Q: The target is bacterial large ribosomal subunit protein uL18: MSQIDKAARRQKIKARSRATVHGNATRPRLCVYRSLSQIYAQLIDDESGKTLMAVSTMSKDNAGLQGSKSERSAAVGKQLAEKAIAQGISNVVFDRNGFRYHGRIKALADGAREAGLIF

The starting binder is a nanobody, numbered sequentially along its chain: EVQLVESGGGLVQAGGSLRLSCAASGFTVSSATMDWYRQAPGKQRVVVASIDPNGSPDYSNSVKGRFTISRDNAKNTVYLQMNSLKPEDTAVYYCAAIVWDSSRNRFNQYWGQGTQVTVSS

Structure prediction before any mutation:
């Protein structure tokens, strides 16, 4: 049946993602959240329960970040990828947390891939 | 335990006003990104207003100039003042928060139960 409630669909997609999306220390889970003006990305080792790194547009290092919301999202993706690669992590499993793969989510993913992250 | 409880919804005539409240517990609203979403019948849930930890508000184009998000840190509560309401504002309104979970060193998103707003023509 068709999904009329995108929020309910997002929760259902999120549940299925957790069933099939699993990160570890060498191939962590890239988990993304967004609000209206901010985006948050983090790498999670589900086996240890630890977050390996997190980057967001709210980080102090990003206080001067300029551009559209999509351009700033791409910059966050790039920053996460650069940090990951510096720590020897190049492969991740993408978990979009039920958000559609377009707009700022896609921009973040594109920025991460451009900087060398494989997913 | 994080909880978000919305209140203030109801039936209102077009052109009228309502103020929604989101009472938060388990975290400090000034440390989180706080959002208002709405879901109209048969439509996807969409964000309409946000306030970030530094107090900067932002709005979707559909509500800009009519809605105002604010917070009262002493009451740990976020508000959505809705003025000049239109029938197309009819929706369930949800409070959401993106909160840093220091015990797990990660961000988590939390949702309230929603409050119904109905704007009659």
């Amino acid at each position: 049946m068709s999904q009329i409630d995108k929020a309910a669909r997002r929760q259902k997609i999120k549940a299925r993602s957790r069933a099939t999306v699993h990160g570890n220390a060498t191939r962590p889970r890239l988990c993304v959240y967004r609000s209206l003006s901010q985006i948050y990305a983090q790498l999670i080792d589900d086996e240890s329960g630890k977050t390996l790194m997190a980057v967001s547009t709210m980080s102090k290092d990003n206080a001067g970040l300029q551009g559209s919301k999509s351009e700033r999202s791409a910059a966050v993706g790039k920053q996460l990828a650069e940090k990951a690669i510096a720590q020897g992590i190049s492969n991740v499993v993408f978990d979009r947390n039920g958000f559609r793969y377009h707009g700022r989510i896609k921009a973040l993913a594109d920025g991460a891939r451009e900087a060398g992250l494989i997913f | 335990e994080v909880q978000l409880v919305e209140s203030g919804g109801g039936l209102v005539q077009a052109g009228g006003s309502l103020r929604l409240s989101c009472a938060a517990s388990g975290f400090t609203v000034s440390s989180a990104t706080m959002d208002w979403y709405r879901q109209a019948p048969g439509k996807q849930r969409v964000v309409v207003a946000s306030i970030d930890p530094n107090g900067s508000p932002d709005y979707s184009n559909s509500v800009k100039g009519r809605f105002t998000i604010s917070r009262d840190n002493a009451k740990n509560t976020v508000y959505l003042q809705m003025n000049s309401l239109k029938p197309e504002d009819t929706a369930v309104y949800y409070c959401a928060a993106i909160v840093w979970d220091s015990s797990r060193n990660r961000f988590n998103q939390y949702w309230g139960q929603g409050t119904q707003v109905t704007v009659s023509s």

A: None of these binders has been made or assayed; all structures and binding effects are predictions.

Q: The first edit to the binder is D to L at position 58, in CDR2. Is binding preserved?

A: Yes, it is predicted to be essentially preserved, and the starting design stays as the reference. Binder D58 rests against target L36 and forms a salt bridge with target K69. Leucine gives up that bridge but lies against target L36 and S37. The pose shifts, with binder D52 gaining a hydrogen bond to target S37 and binder R106 losing one to the backbone of target G49. The gains and losses may roughly cancel.

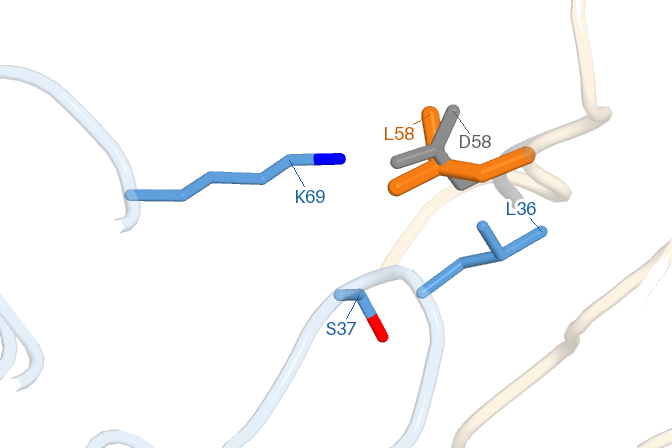
D to L at position 58, with the old side chain in gray, the new one in orange and target L36, S37 and K69 in blue. The close-ups each come from a single predicted structure, whose polar contacts are dashed; the text goes by what most predictions agree on, which may be fewer bonds.

Q: Is S to F at position 50, in CDR2, enhancing, neutral or detrimental for affinity?

A: Detrimental, by prediction. Binder S50 sits against target L36 and hydrogen bonds to its backbone. Phenylalanine lacks the hydroxyl and may be too large for the space, though the variant has no reliable placement on the target to confirm this.

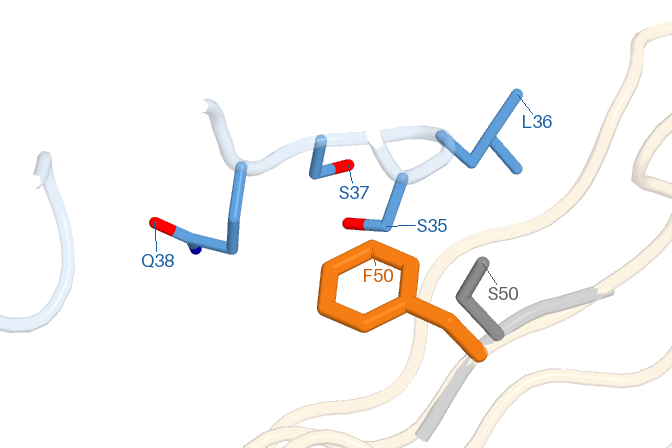
S to F at position 50, beside target S35, L36, S37 and Q38.

Q: After D to F at position 58, does the binder hold the target more or less avidly?

A: Less avidly, the prediction suggests, and its bound arrangement is uncertain. Leucine also removes the salt bridge to target K69 and is tolerated, so lost charge alone is a poor explanation. The rigid ring more likely fits badly beside target L36.

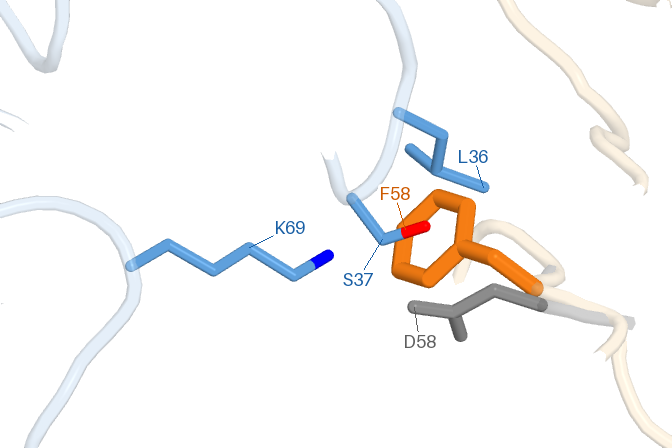
D to F at position 58, with the variant laid onto the reference pose near target L36, S37 and K69.

Q: Should I expect D to E at position 35, in CDR1, to leave binding intact or change it?

A: Expect a change for the worse. Binder D35 lies against target S35, while the glutamate variant finds no convincing pose. The charge is the same, so the extra side-chain length is the likely problem.

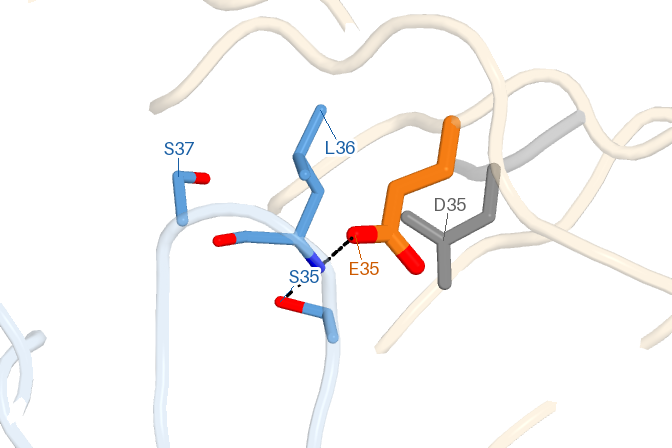
D to E at position 35, with target S35, L36 and S37.

Q: With I to V at position 98, in CDR3, is binding increased, decreased or unchanged?

A: About unchanged, as computed, so the reference keeps isoleucine. Valine is a carbon smaller but still meets target Y40, as isoleucine does, and binder F107 picks up contact with target A54. A slightly smaller branched hydrophobic residue seems sufficient.

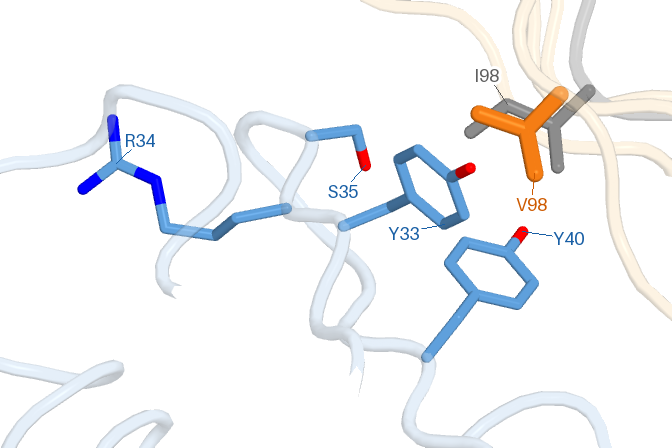
I to V at position 98, among target Y33, R34, S35 and Y40.

Q: Take R to G at position 106 together with Q to R at position 109, both in CDR3. Is binding preserved?

A: Preserved and improved in the prediction, and this variant becomes the reference. Binder R106 touches target I44 and hydrogen bonds to the backbone of target G49, but its positive charge sits near target R29. Glycine sheds both those contacts and the likely repulsion, only grazing target Q42 and T51. Binder R109 keeps glutamine's contact with target Y33 and adds a hydrogen bond to the backbone of target R34.

Nearby, binder R104 gains a backbone-to-backbone hydrogen bond with target T51, and binder F107 trades packing against target Q42 for A54 and S56. Either edit, or both, could account for the improvement.

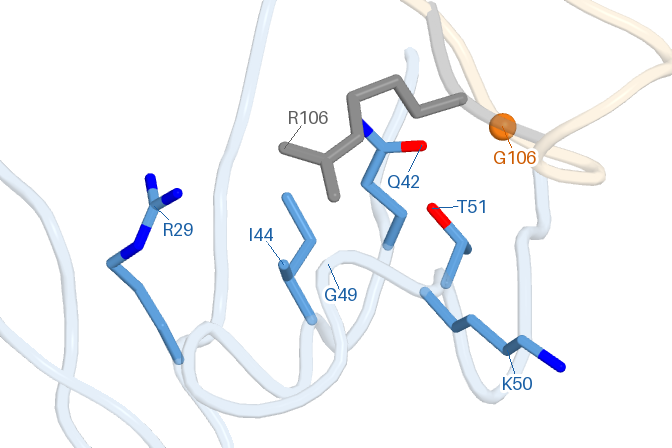
R to G at position 106, with target R29, Q42, I44, G49, K50 and T51.

Q: How would you classify I to W at position 98: enhancing, neutral or detrimental?

A: Strongly detrimental to predicted affinity. In the reference, binder I98 nestles against target Y33 and Y40. With tryptophan, no dependable complex emerges. A site that accepts isoleucine or valine probably lacks room for a double ring.

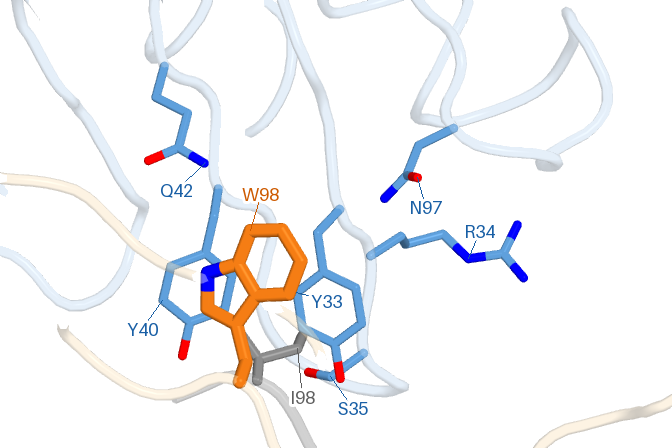
I to W at position 98, with nearby target residues including Y33, Y40 and Q42.

Q: After F to W at position 107, in CDR3, is binding more or less avid?

A: More avid, as modelled, and the edit joins the reference. Binder F107 contacts target Y33, Y40, A54 and S56, and its backbone hydrogen bonds to target Q42. Tryptophan retains all of this and also presses against target Q42 and V55. Its larger face appears to cover this broad stretch of target strands more fully.

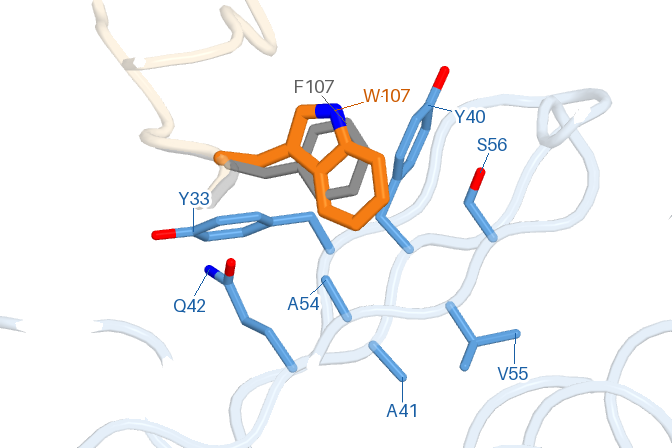
F to W at position 107, against target Y33, Y40, A41, Q42, A54, V55 and S56.

Q: Should N to R at position 54, in CDR2, leave binding intact or change it?

A: It is expected to leave it intact, and the reference keeps asparagine. Binder N54 only brushes target M58, whereas the longer arginine lies against it. That added contact brings no evident benefit.

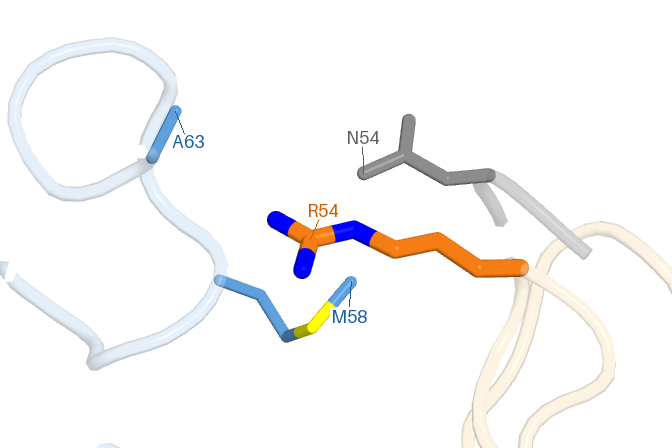
N to R at position 54, near target M58 and A63.

Q: Classify binding after N to P at position 105, in CDR3: increased, decreased or unchanged?

A: Essentially unchanged in the prediction, so the edit is not carried forward. Binder N105 has only marginal contact with target T51, while P105 makes a backbone hydrogen bond to it. The loop seems to accommodate proline's rigidity without profiting from it.

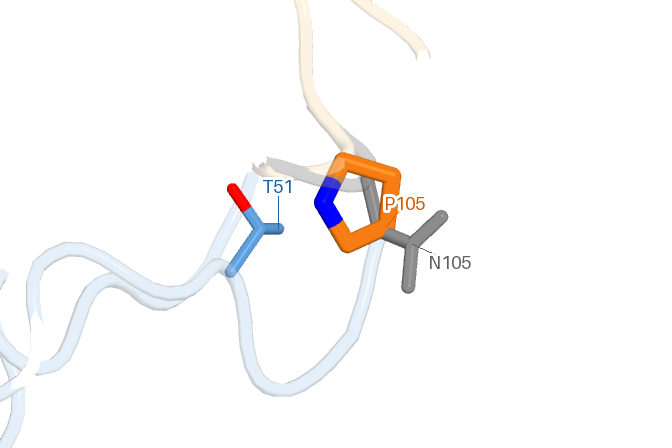
N to P at position 105, beside target T51.

Q: Is binding preserved with I to L at position 98 plus W to F at position 107?

A: No, predicted binding is greatly reduced, and the pose is unresolved. Binder I98 and W107 both lean on target Y33 and Y40, so the edits disturb a shared patch. Phenylalanine reverses the earlier gain, yet earlier designs dock with it, which suggests that leucine's different branching also hurts. This trial cannot divide the blame.

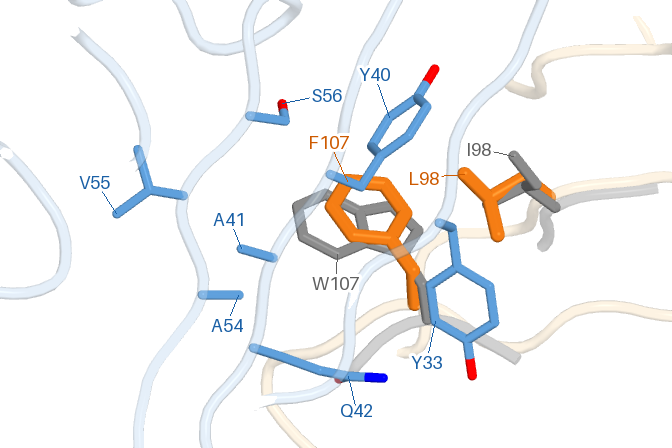
W to F at position 107 and I to L at position 98, with target residues including Y33, Y40, Q42 and V55.

Q: Is N to G at position 54, combined with R to K at position 104 in CDR3, enhancing, neutral or detrimental?

A: Detrimental to computed affinity. Glycine loses the faint contact with target M58. Lysine keeps the binder's backbone hydrogen bonds to target T51, but loses arginine's side-chain bond to that residue and its packing against target G49. Either those losses or a more flexible CDR2 could be responsible.

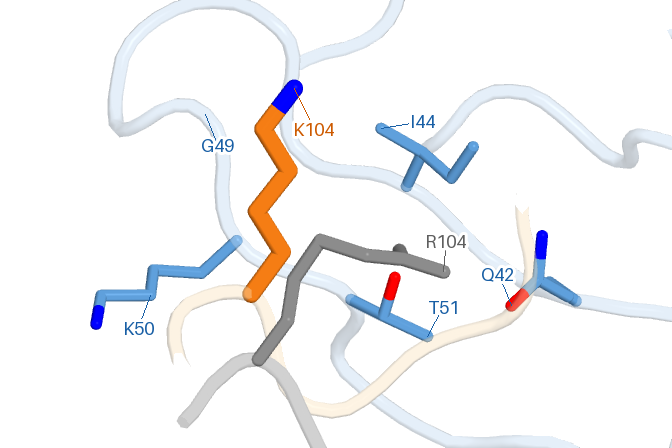
R to K at position 104, with target Q42, I44, G49, K50 and T51.

Q: After D to T at position 35, does the nanobody bind more or less avidly?

A: Less avidly, going by the prediction. Binder D35 lightly touches target R34 and S35 in the reference, and threonine grazes only S35. Binder D52 gains contact with target Q38, but binder R109 loses its hydrogen bond to the backbone of target R34. As glutamate also fares worse, aspartate's combination of short reach and negative charge may help organize this region.

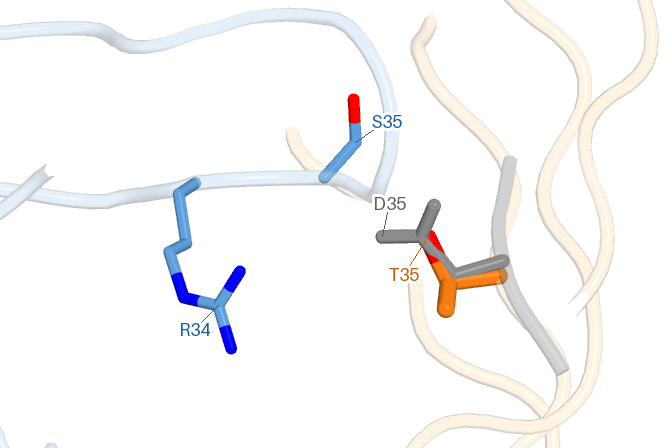
D to T at position 35, next to target R34 and S35.

Q: Should I expect W to L at position 107 to leave binding intact or change it?

A: Expect a large change for the worse. Binder W107 spans target Y33, Y40, Q42 and A54 through S56, and the leucine variant cannot be placed reliably. With tryptophan also ahead of phenylalanine, the site seems to reward a broad aromatic surface beyond simple hydrophobicity.

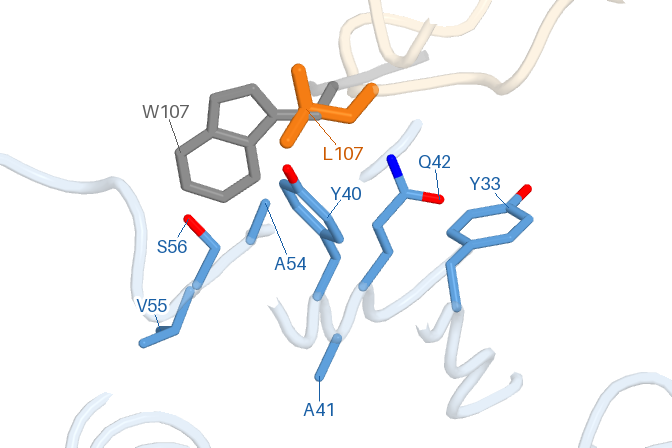
W to L at position 107, facing target Y33, Y40, A41, Q42, A54, V55 and S56.

Q: With T to Q at position 33, in CDR1, is binding increased, decreased or unchanged?

A: Increased, as predicted, making this the new reference. Binder T33 hydrogen bonds to target Y40. Glutamine bonds to both target Y40 and S35 and lies against them, while binder D35 and S50 also gain hydrogen bonds to target S35. The longer side chain, whose amide can both donate and accept, appears to complete a polar network around that serine.

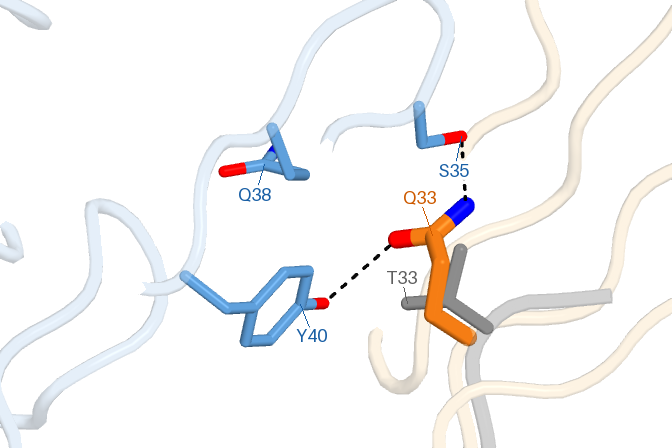
T to Q at position 33, with target S35, Q38 and Y40.

Q: Is binding preserved with D to H at position 35 and, in CDR2, P to F at position 53?

A: No, it is predicted to fall sharply, with no trustworthy bound structure. Binder D35 now hydrogen bonds to target S35, and binder P53 rests on target M58. Histidine may disrupt the polar network, and replacing proline with a bulky ring may reshape CDR2, but their effects cannot be separated here.

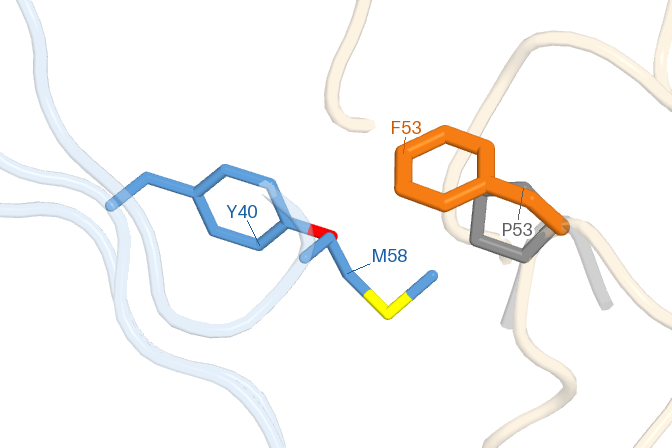
P to F at position 53, with the variant overlaid on the reference pose near target Y40 and M58.

Q: What about R to K at position 104 by itself: enhancing, neutral or detrimental?

A: Neutral for modelled affinity, so arginine stays. Lysine loses packing against target G49 and K50 and the side-chain hydrogen bond to target T51, but keeps the backbone pairing with T51, which may be what matters. This points toward N to G at position 54 as the cause of the earlier paired loss, although the reference has changed since.

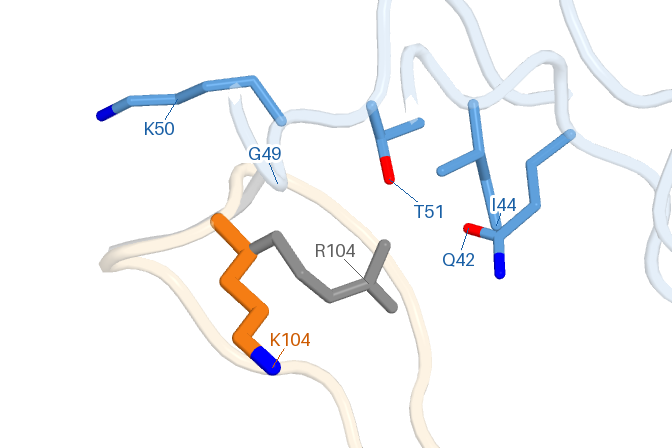
R to K at position 104, alongside target Q42, I44, G49, K50 and T51.

Q: After W to Y at position 100, in CDR3, is binding more or less avid?

A: Less avid, according to the prediction. Binder W100 lies against target A54, whereas tyrosine makes no consistent contact with the target. Binder R104 gains a backbone hydrogen bond to target T51, apparently too little to compensate. Tryptophan's larger ring system probably provides the necessary reach.

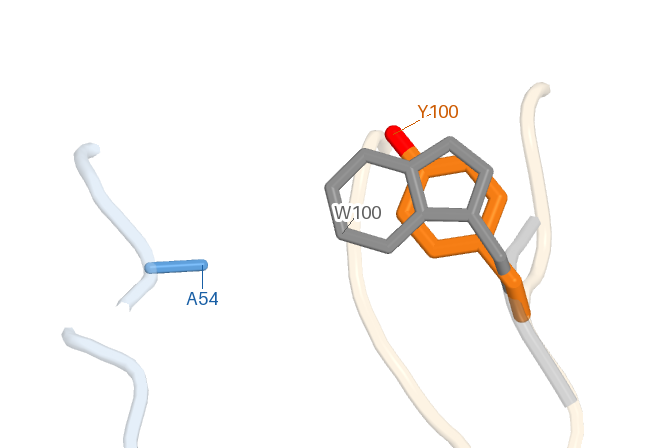
W to Y at position 100, near target A54.

Q: Which design is best overall?

A: The current reference, which carries T to Q at position 33, R to G at position 106, F to W at position 107 and Q to R at position 109. It is predicted to bind far better than the start, with a confidently modelled interface.

Its sequence is: EVQLVESGGGLVQAGGSLRLSCAASGFTVSSAQMDWYRQAPGKQRVVVASIDPNGSPDYSNSVKGRFTISRDNAKNTVYLQMNSLKPEDTAVYYCAAIVWDSSRNGWNRYWGQGTQVTVSS

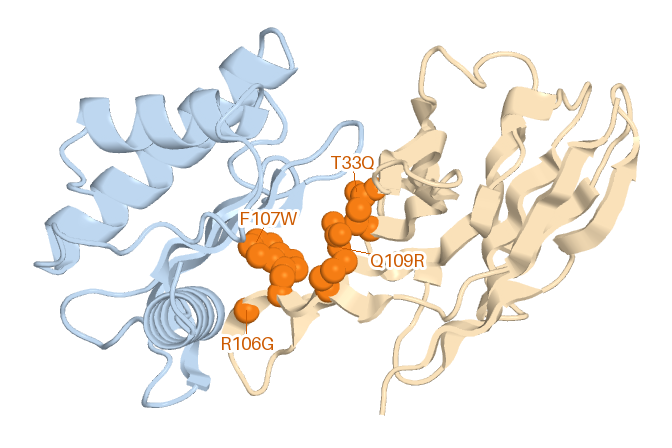
The whole final complex, with the target in pale blue, the binder in pale orange and side chains that differ from the start as orange spheres.

Q: What does this target want from a binder?

A: The predictions favor hydrophobic CDR3 residues fitted to the target's strands: a broad tryptophan at binder position 107, a compact isoleucine or valine at 98 against target Y33 and Y40, and tryptophan at 100 on target A54. They also favor binder G106 with R109, as a pair that removes positive charge near target R29 and bonds to the backbone of target R34. Around target S35, they favor a hydrogen-bond network from binder Q33, D35 and S50.

The binder has some latitude elsewhere, tolerating arginine at 54, leucine at 58, lysine at 104 or proline at 105. The predictions argue against bulky aromatics at binder positions 50, 58 and 98, smaller replacements for the tryptophans at 100 and 107, and even a conservative change to the aspartate at 35.